Engineer: What surface does this antibody Fv cover on its target, a tail assembly chaperone E/41/14-like protein from Hyphomicrobiales?
The target sequence is: MTTVTLSKPISHGDKEITSLTFHEPTVGDLIAGETVGGASKTGQVAATLAAMADIPYPVFKTISARDFIRIDRDTKDLVGNVEQDGTK
The starting heavy chain (HC) and light chain (LC) are: VH: EVQLVESGGGLVQPGGSLRLSCAASGFTSSLNIISWVRQAPGKGLEWVATILEFMDATYYLDSVKGRFTISRDSSKNTLYLQMNSLRAEDTAVYYCAPIVNLYKLYWGQGTLVTVSS VL: DIQMTQSPSSLSASVGDRVTITCKASQNIGNEVAWYQQKPGKAPKTLIYLGSNLETGVPSRFSGSGSGTDFTLTISSLQPEDFATYFCLQAEYLPLTFGQGTKVEIK

Analyst: It covers a largely nonpolar helical patch made of target V27, L30, I31, V45 and T48, with charged E34 and K41 alongside, and the target loop from V79 to V82. HC CDR-H2 spans helix and loop, while CDR-H1, CDR-H3 and the LC's CDR-L3 gather around target T26 to E34. Numbering runs sequentially along each chain. Every structure and binding effect here is computed, not measured.

Engineer: Each step mutates the reference, meaning the best design so far. What does HC I33->F do?

Analyst: Predicted binding is about the same. In CDR-H1, isoleucine rests against target L30, and phenylalanine also reaches target V27. The nonpolar patch accommodates the ring without rewarding it, so I33 stays.

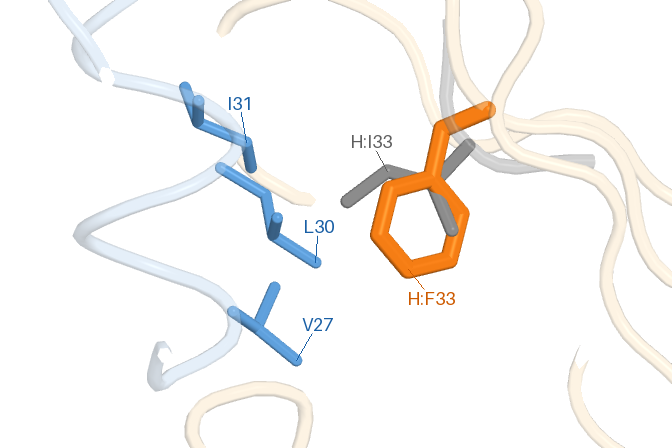
HC I33->F beside target V27, L30 and I31, with the old side chain gray, the new one orange and target residues blue. Here and below, any dashes link polar atoms that lie close in one sampled model; the description keeps to bonds found in a majority of the models.

Engineer: What about HC Y59->P with HC Y103->R?

Analyst: The pair is predicted to bind more weakly and is dropped. In the reference, Y59 in CDR-H2 lies along target V79 to N81 and hydrogen-bonds to the G80 backbone, while Y103 in CDR-H3 covers target V27, G28 and I31. The mutant has no reliable pose. Proline restricts the backbone and arginine brings charge to a nonpolar patch, so either could be responsible.

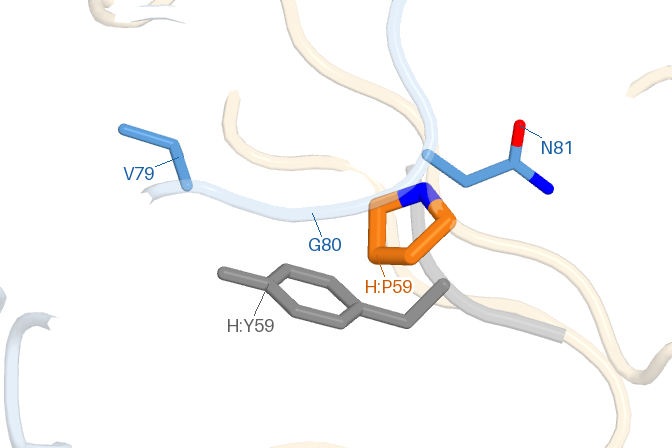
HC Y59->P with target V79, G80 and N81.

Engineer: And HC Y59->K alone?

Analyst: That leaves predicted binding essentially unchanged. Lysine gives up tyrosine's hydrogen bond and its contact with target V79, but still runs along G80 and N81 and forms a salt bridge with target E24. HC M55 gains contacts with target K76 and V79, while HC N32 loses its bond to target E34. The exchanges seem to cancel, and Y59 remains.

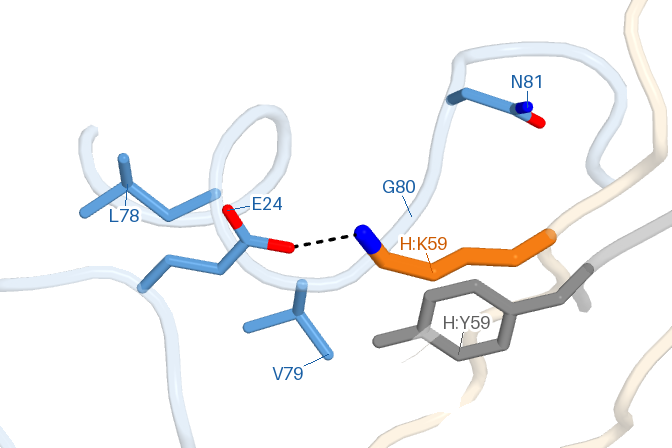
HC Y59->K with target E24 and L78 to N81.

Engineer: How do HC L31->I, I33->K, Y59->T and Y103->L fare together?

Analyst: They are predicted to bind much more weakly, and none is kept. L31 only grazes target E34, but the other mutations put a charge by target L30 and remove the rings from the target's loop and V27 patch. These are plausible costs, though without a trustworthy pose the cause stays open.

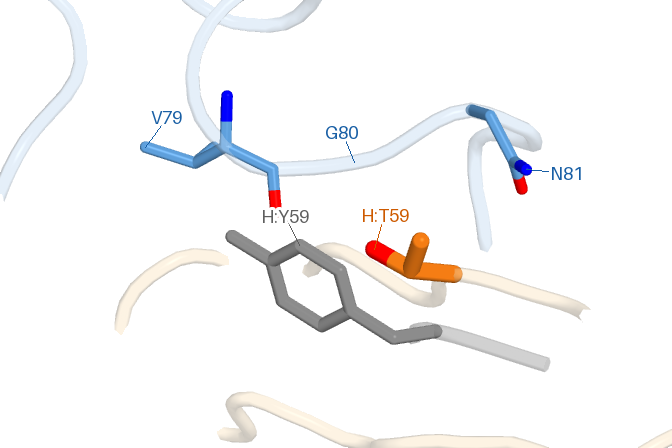
HC Y59->T with target V79, G80 and N81.

Engineer: Take HC S30->G, L31->V, I33->L and N101->L.

Analyst: The prediction shows no real change. Glycine, like serine, hardly meets target E34, the V31 backbone now hydrogen-bonds to it, and L33 preserves the contact with target L30. In CDR-H3, L101 settles against target T35, which asparagine only brushed. These modest additions bring no net benefit, and the reference stands.

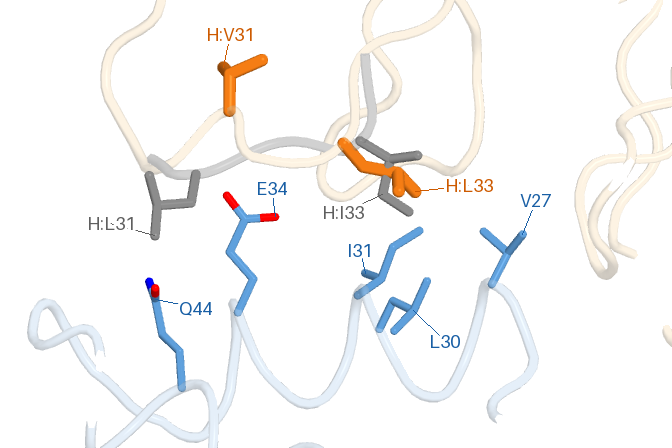
HC I33->L and L31->V with target V27, L30, I31, E34 and Q44.

Engineer: What happens with HC A57->I and LC A91->Y?

Analyst: This design is predicted to bind far more weakly and is discarded. HC A57 sits against target V79, and LC A91 just reaches target V27. Larger side chains may crowd either spot, but the mutant cannot be placed with confidence, so that is only an inference.

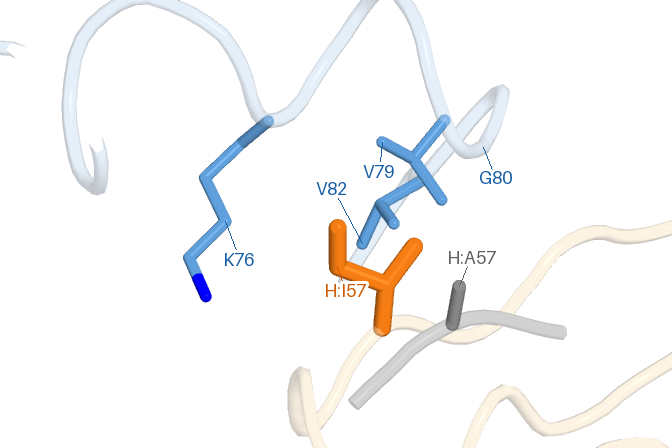
HC A57->I with target K76, V79, G80 and V82.

Engineer: Does LC L94->M make a difference?

Analyst: Hardly any, by prediction. Methionine takes over leucine's contact with target V27, and HC M55 picks up target V79. One flexible nonpolar side chain seems as good as the other here, so L94 is retained.

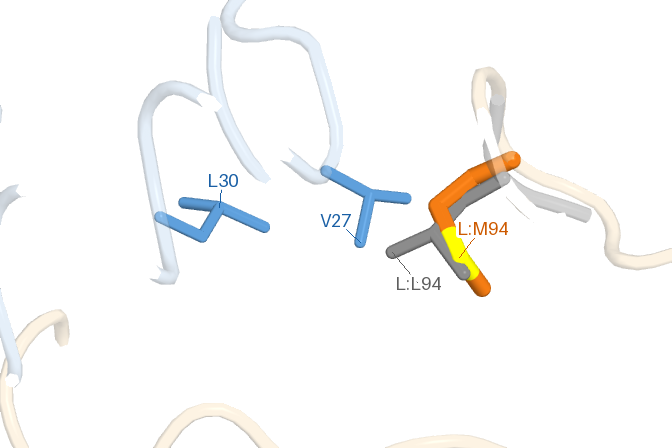
LC L94->M with target V27 and L30.

Engineer: How about HC L52->Y plus HC Y59->F?

Analyst: Much weaker binding is predicted, and both are set aside. L52, in CDR-H2, touches target L30, where tyrosine may be too bulky. F59 lacks the hydroxyl for bonding to target G80, although lysine managed without that bond. I suspect crowding at 52, but no dependable pose or separate mutation confirms it.

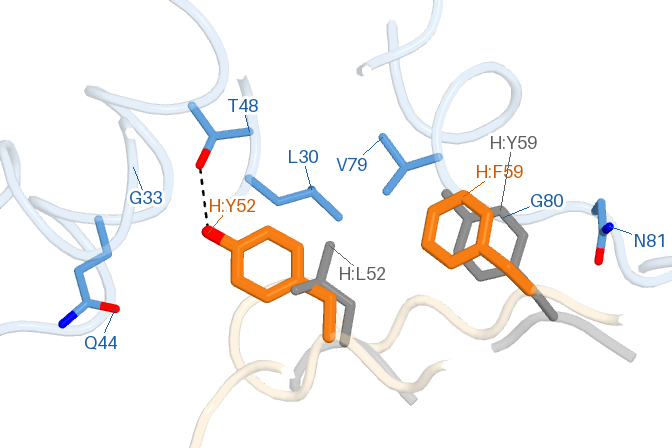
HC Y59->F and L52->Y with target L30, G33, Q44, T48 and V79 to N81.

Engineer: What comes of HC F54->W?

Analyst: It is predicted to bind much more tightly and becomes the reference. This CDR-H2 phenylalanine touches target Q44 and V45. Tryptophan keeps those contacts, extends to target L30 and E34, and hydrogen-bonds to target T48. Its larger ring system probably fills the space between the helices, while its NH supplies a donor that phenylalanine lacks. HC M55 also gains target V79, and LC L94 gains target L30.

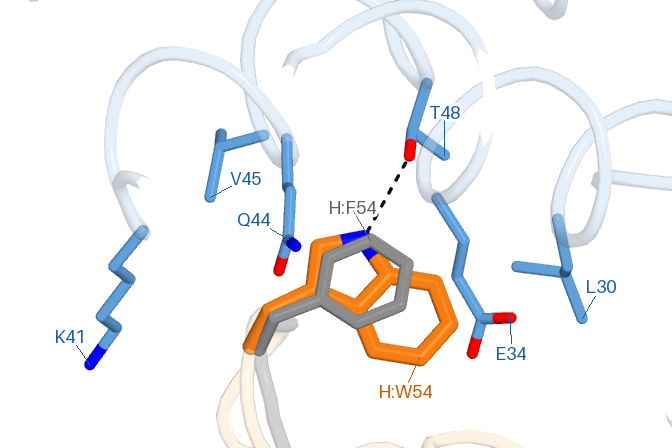
HC F54->W with target L30, E34, K41, Q44, V45 and T48.

Engineer: With W54 in place, what about HC T58->S and Y59->V?

Analyst: They are predicted to bind far more weakly, so neither carries forward. Serine preserves threonine's backbone hydrogen bond with target N81. Valine, however, touches only N81, losing tyrosine's hold on target V79 and G80. New contacts from HC I33 to target I31 and HC M55 to target K76 do not compensate. Shortening 59 is the likelier cause, though it is not isolated.

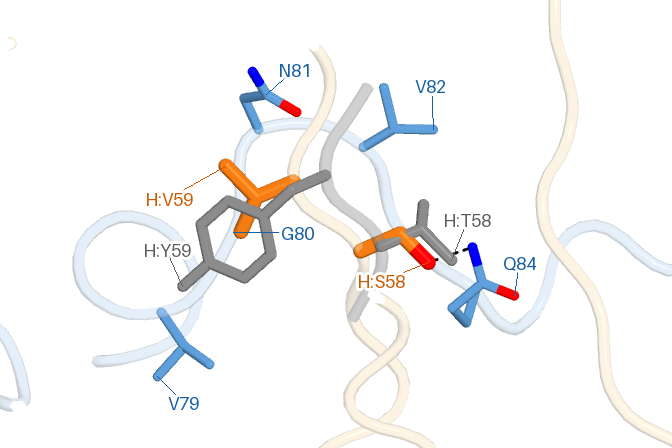
HC Y59->V and T58->S with target V79 to V82 and Q84.

Engineer: And LC Y93->V?

Analyst: The computed binding stays about level. Tyrosine leans on target T26, whereas valine merely skims T26 and V27. That suggests this CDR-L3 ring contributes little. The reference is unchanged.

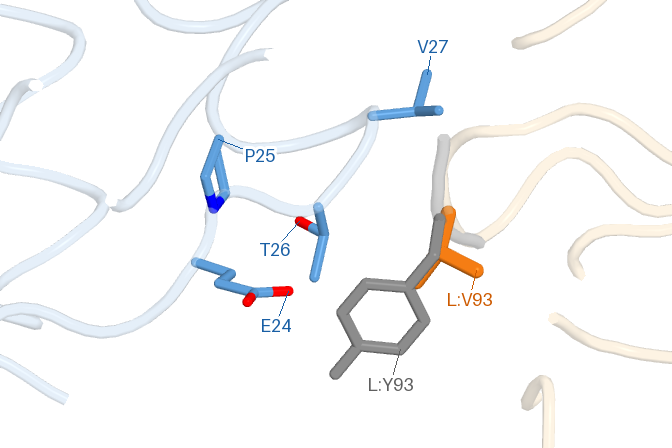
LC Y93->V with target E24 to V27.

Engineer: What do LC E92->Y and Y93->R give?

Analyst: A design predicted to bind more tightly, which becomes the reference. Y92 keeps glutamate's contact with target T26 and its backbone bond with V27. R93 still touches T26, but also lies against target E24 and hydrogen-bonds to the backbone of E24 and P25. Arginine's long reach and donors suit exposed carbonyls, and removing glutamate may help near an acidic residue, so the credit cannot be divided. Elsewhere, HC S29 replaces HC N32 in bonding to target E34, and LC L94 loosens from target V27.

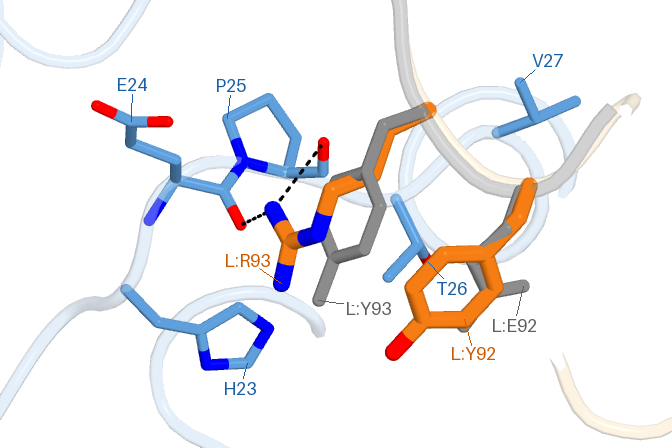
LC Y93->R and E92->Y with target H23 to V27.

Engineer: Consider HC L31->F, D56->T, I99->G and Y103->L.

Analyst: The set is predicted to bind much more weakly and is not adopted. F31 remains marginal at target E34. T56 loses aspartate's salt bridge with target K41 and only grazes target Q84. In CDR-H3, G99 gives up target V27, and L103 gives up V27, G28 and I31. HC N32 takes back the E34 bond from HC S29, and HC K65 reaches target V82, but the lost charge pair and nonpolar cover probably outweigh that.

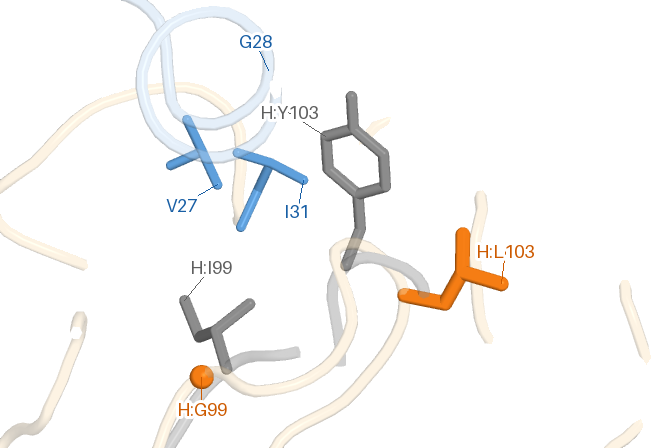
HC Y103->L and I99->G with target V27, G28 and I31.

Engineer: What is the effect of HC T58->I?

Analyst: Binding is predicted to be much as before. Isoleucine keeps the backbone bond with target N81 and adds contact with target V82. This position appears to work mainly through its main chain, and T58 stays.

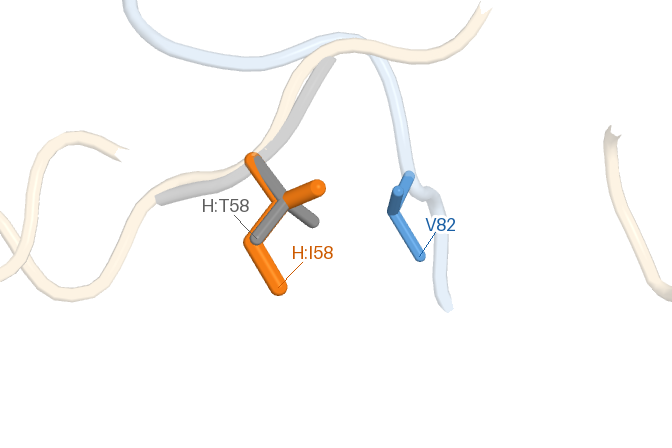
HC T58->I with target V82.

Engineer: How does the combination of HC L31->R, L52->V, V100->T and K104->F do?

Analyst: It is predicted to bind more tightly, and all four mutations enter the reference. Where leucine only skirted target E34, R31 stretches along target K41 and Q44, hydrogen-bonding to Q44 and the A39 backbone. V52 keeps the contact with target L30. T100 loses valine's faint touch on target I31, and position 104 has no lasting contact either way. HC W54 shifts from target L30 toward G33 and E34, and HC N32 bonds to E34 in place of HC S29. Arginine reaching polar partners is the most visible explanation, but no variant isolates it.

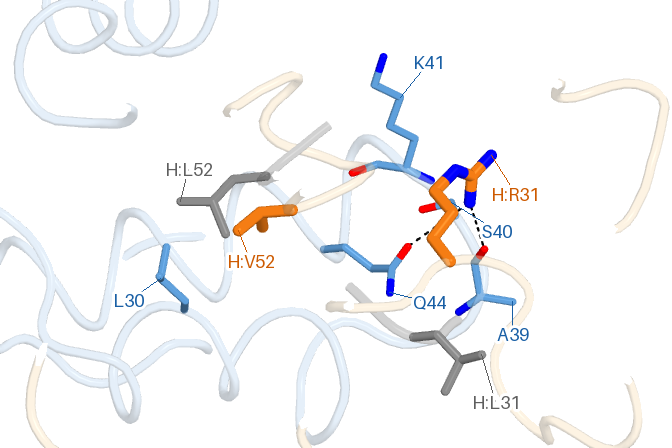
HC L31->R and L52->V with target L30, A39, S40, K41 and Q44, the old binder laid onto the new pose.

Engineer: What about HC L102->F with LC L94->I?

Analyst: Neither tighter nor weaker binding is predicted. HC L102 already covers target V27 and I31, and phenylalanine adds G28. LC I94, like leucine at this stage, lies at the fringe of target V27 and L30. The extra nonpolar surface appears to offer little, so both leucines stay.

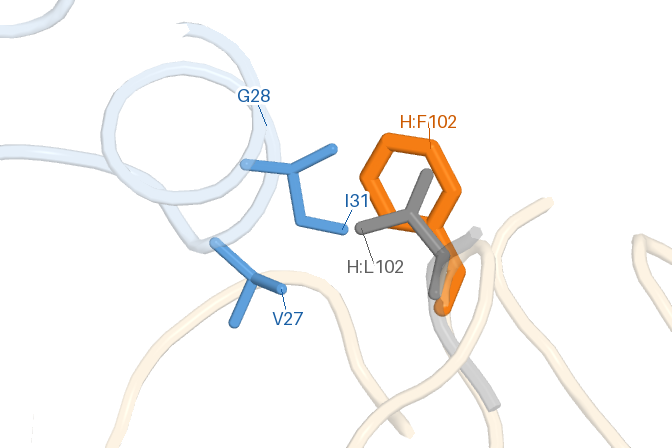
HC L102->F with target V27, G28 and I31.

Engineer: And HC I33->Y and L102->W, together with LC Y92->F and L94->M?

Analyst: Here the design is predicted to bind far more weakly, and the reference holds. HC Y33 keeps contact with target L30 and I31 and adds hydrogen bonds to their backbone, but HC W102 loses target V27. LC F92 retains tyrosine's contacts, and LC M94 stays peripheral. Meanwhile, HC R31 loses target K41, HC N32 its bond to target E34, and HC W54 a bond to the target Q44 backbone. The added bulk may disturb these neighbors, though no single mutation can be blamed.

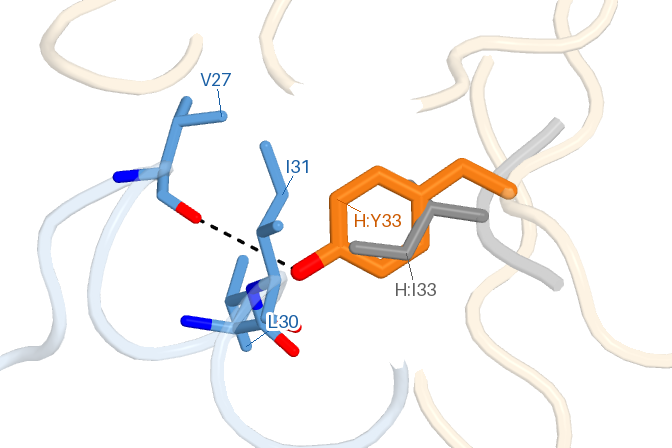
HC I33->Y with target V27, L30 and I31.

Engineer: What does HC S29->I do?

Analyst: Predicted binding barely moves. Serine touches target E34, while isoleucine makes no steady contact. HC R31 trades its target K41 contact and Q44 bond for backbone-mediated bonds with target G38 and Q44, and HC N32 touches E34 without bonding to it. CDR-H1 seems to have comparable alternative arrangements, and S29 is kept.

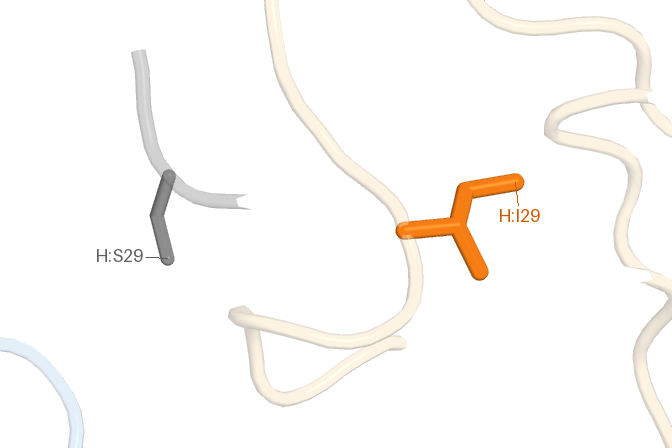
HC S29->I, with the old binder laid onto the new pose and no target residue close enough to draw.

Engineer: Which design comes out best overall?

Analyst: The one carrying HC L31->R, L52->V, F54->W, V100->T and K104->F, with LC E92->Y and Y93->R. It is predicted to bind much more tightly than the start, and its interface is modelled with confidence.
Its sequences are: VH: EVQLVESGGGLVQPGGSLRLSCAASGFTSSRNIISWVRQAPGKGLEWVATIVEWMDATYYLDSVKGRFTISRDSSKNTLYLQMNSLRAEDTAVYYCAPITNLYFLYWGQGTLVTVSS VL: DIQMTQSPSSLSASVGDRVTITCKASQNIGNEVAWYQQKPGKAPKTLIYLGSNLETGVPSRFSGSGSGTDFTLTISSLQPEDFATYFCLQAYRLPLTFGQGTKVEIK

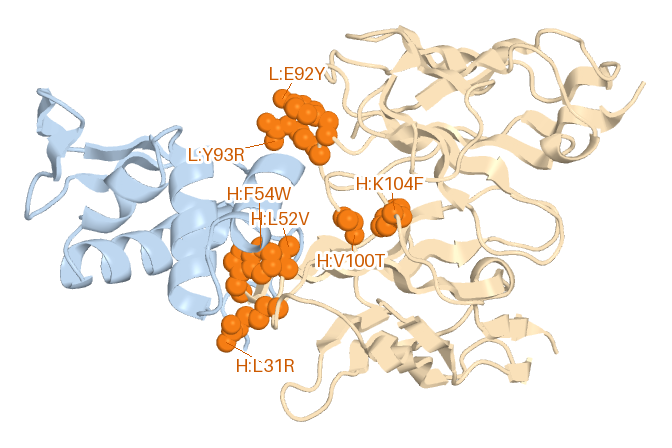
The whole final complex, with the target pale blue, the binder pale orange and side chains that differ from the start as orange spheres.

Engineer: So what does this target want from a binder?

Analyst: Most clearly, the predictions favor tryptophan at HC 54, lying between the target's helices and bonding to T48. Around it they favor moderate nonpolar side chains at HC 33, 52 and 102 over target V27, L30 and I31, with HC M55 against target V45 and T48. Along the target's V79 to V82 loop, they favor backbone pairing at HC 58 and a long side chain at HC 59, tyrosine or lysine. At the polar edges, the preferred design has arginines at HC 31 and LC 93 reaching target backbone carbonyls, and HC D56 paired with target K41.

The predictions argue against shortening HC 59, stripping HC D56, I99 and Y103, or adding much bulk at HC 52, HC 57, LC 91, or HC 33 and 102 together. Those warnings all come from combined mutations, so each is tentative. Extra nonpolar contact alone often changes little, and the predicted gains come where a side chain adds both reach and a hydrogen bond while the existing interface holds.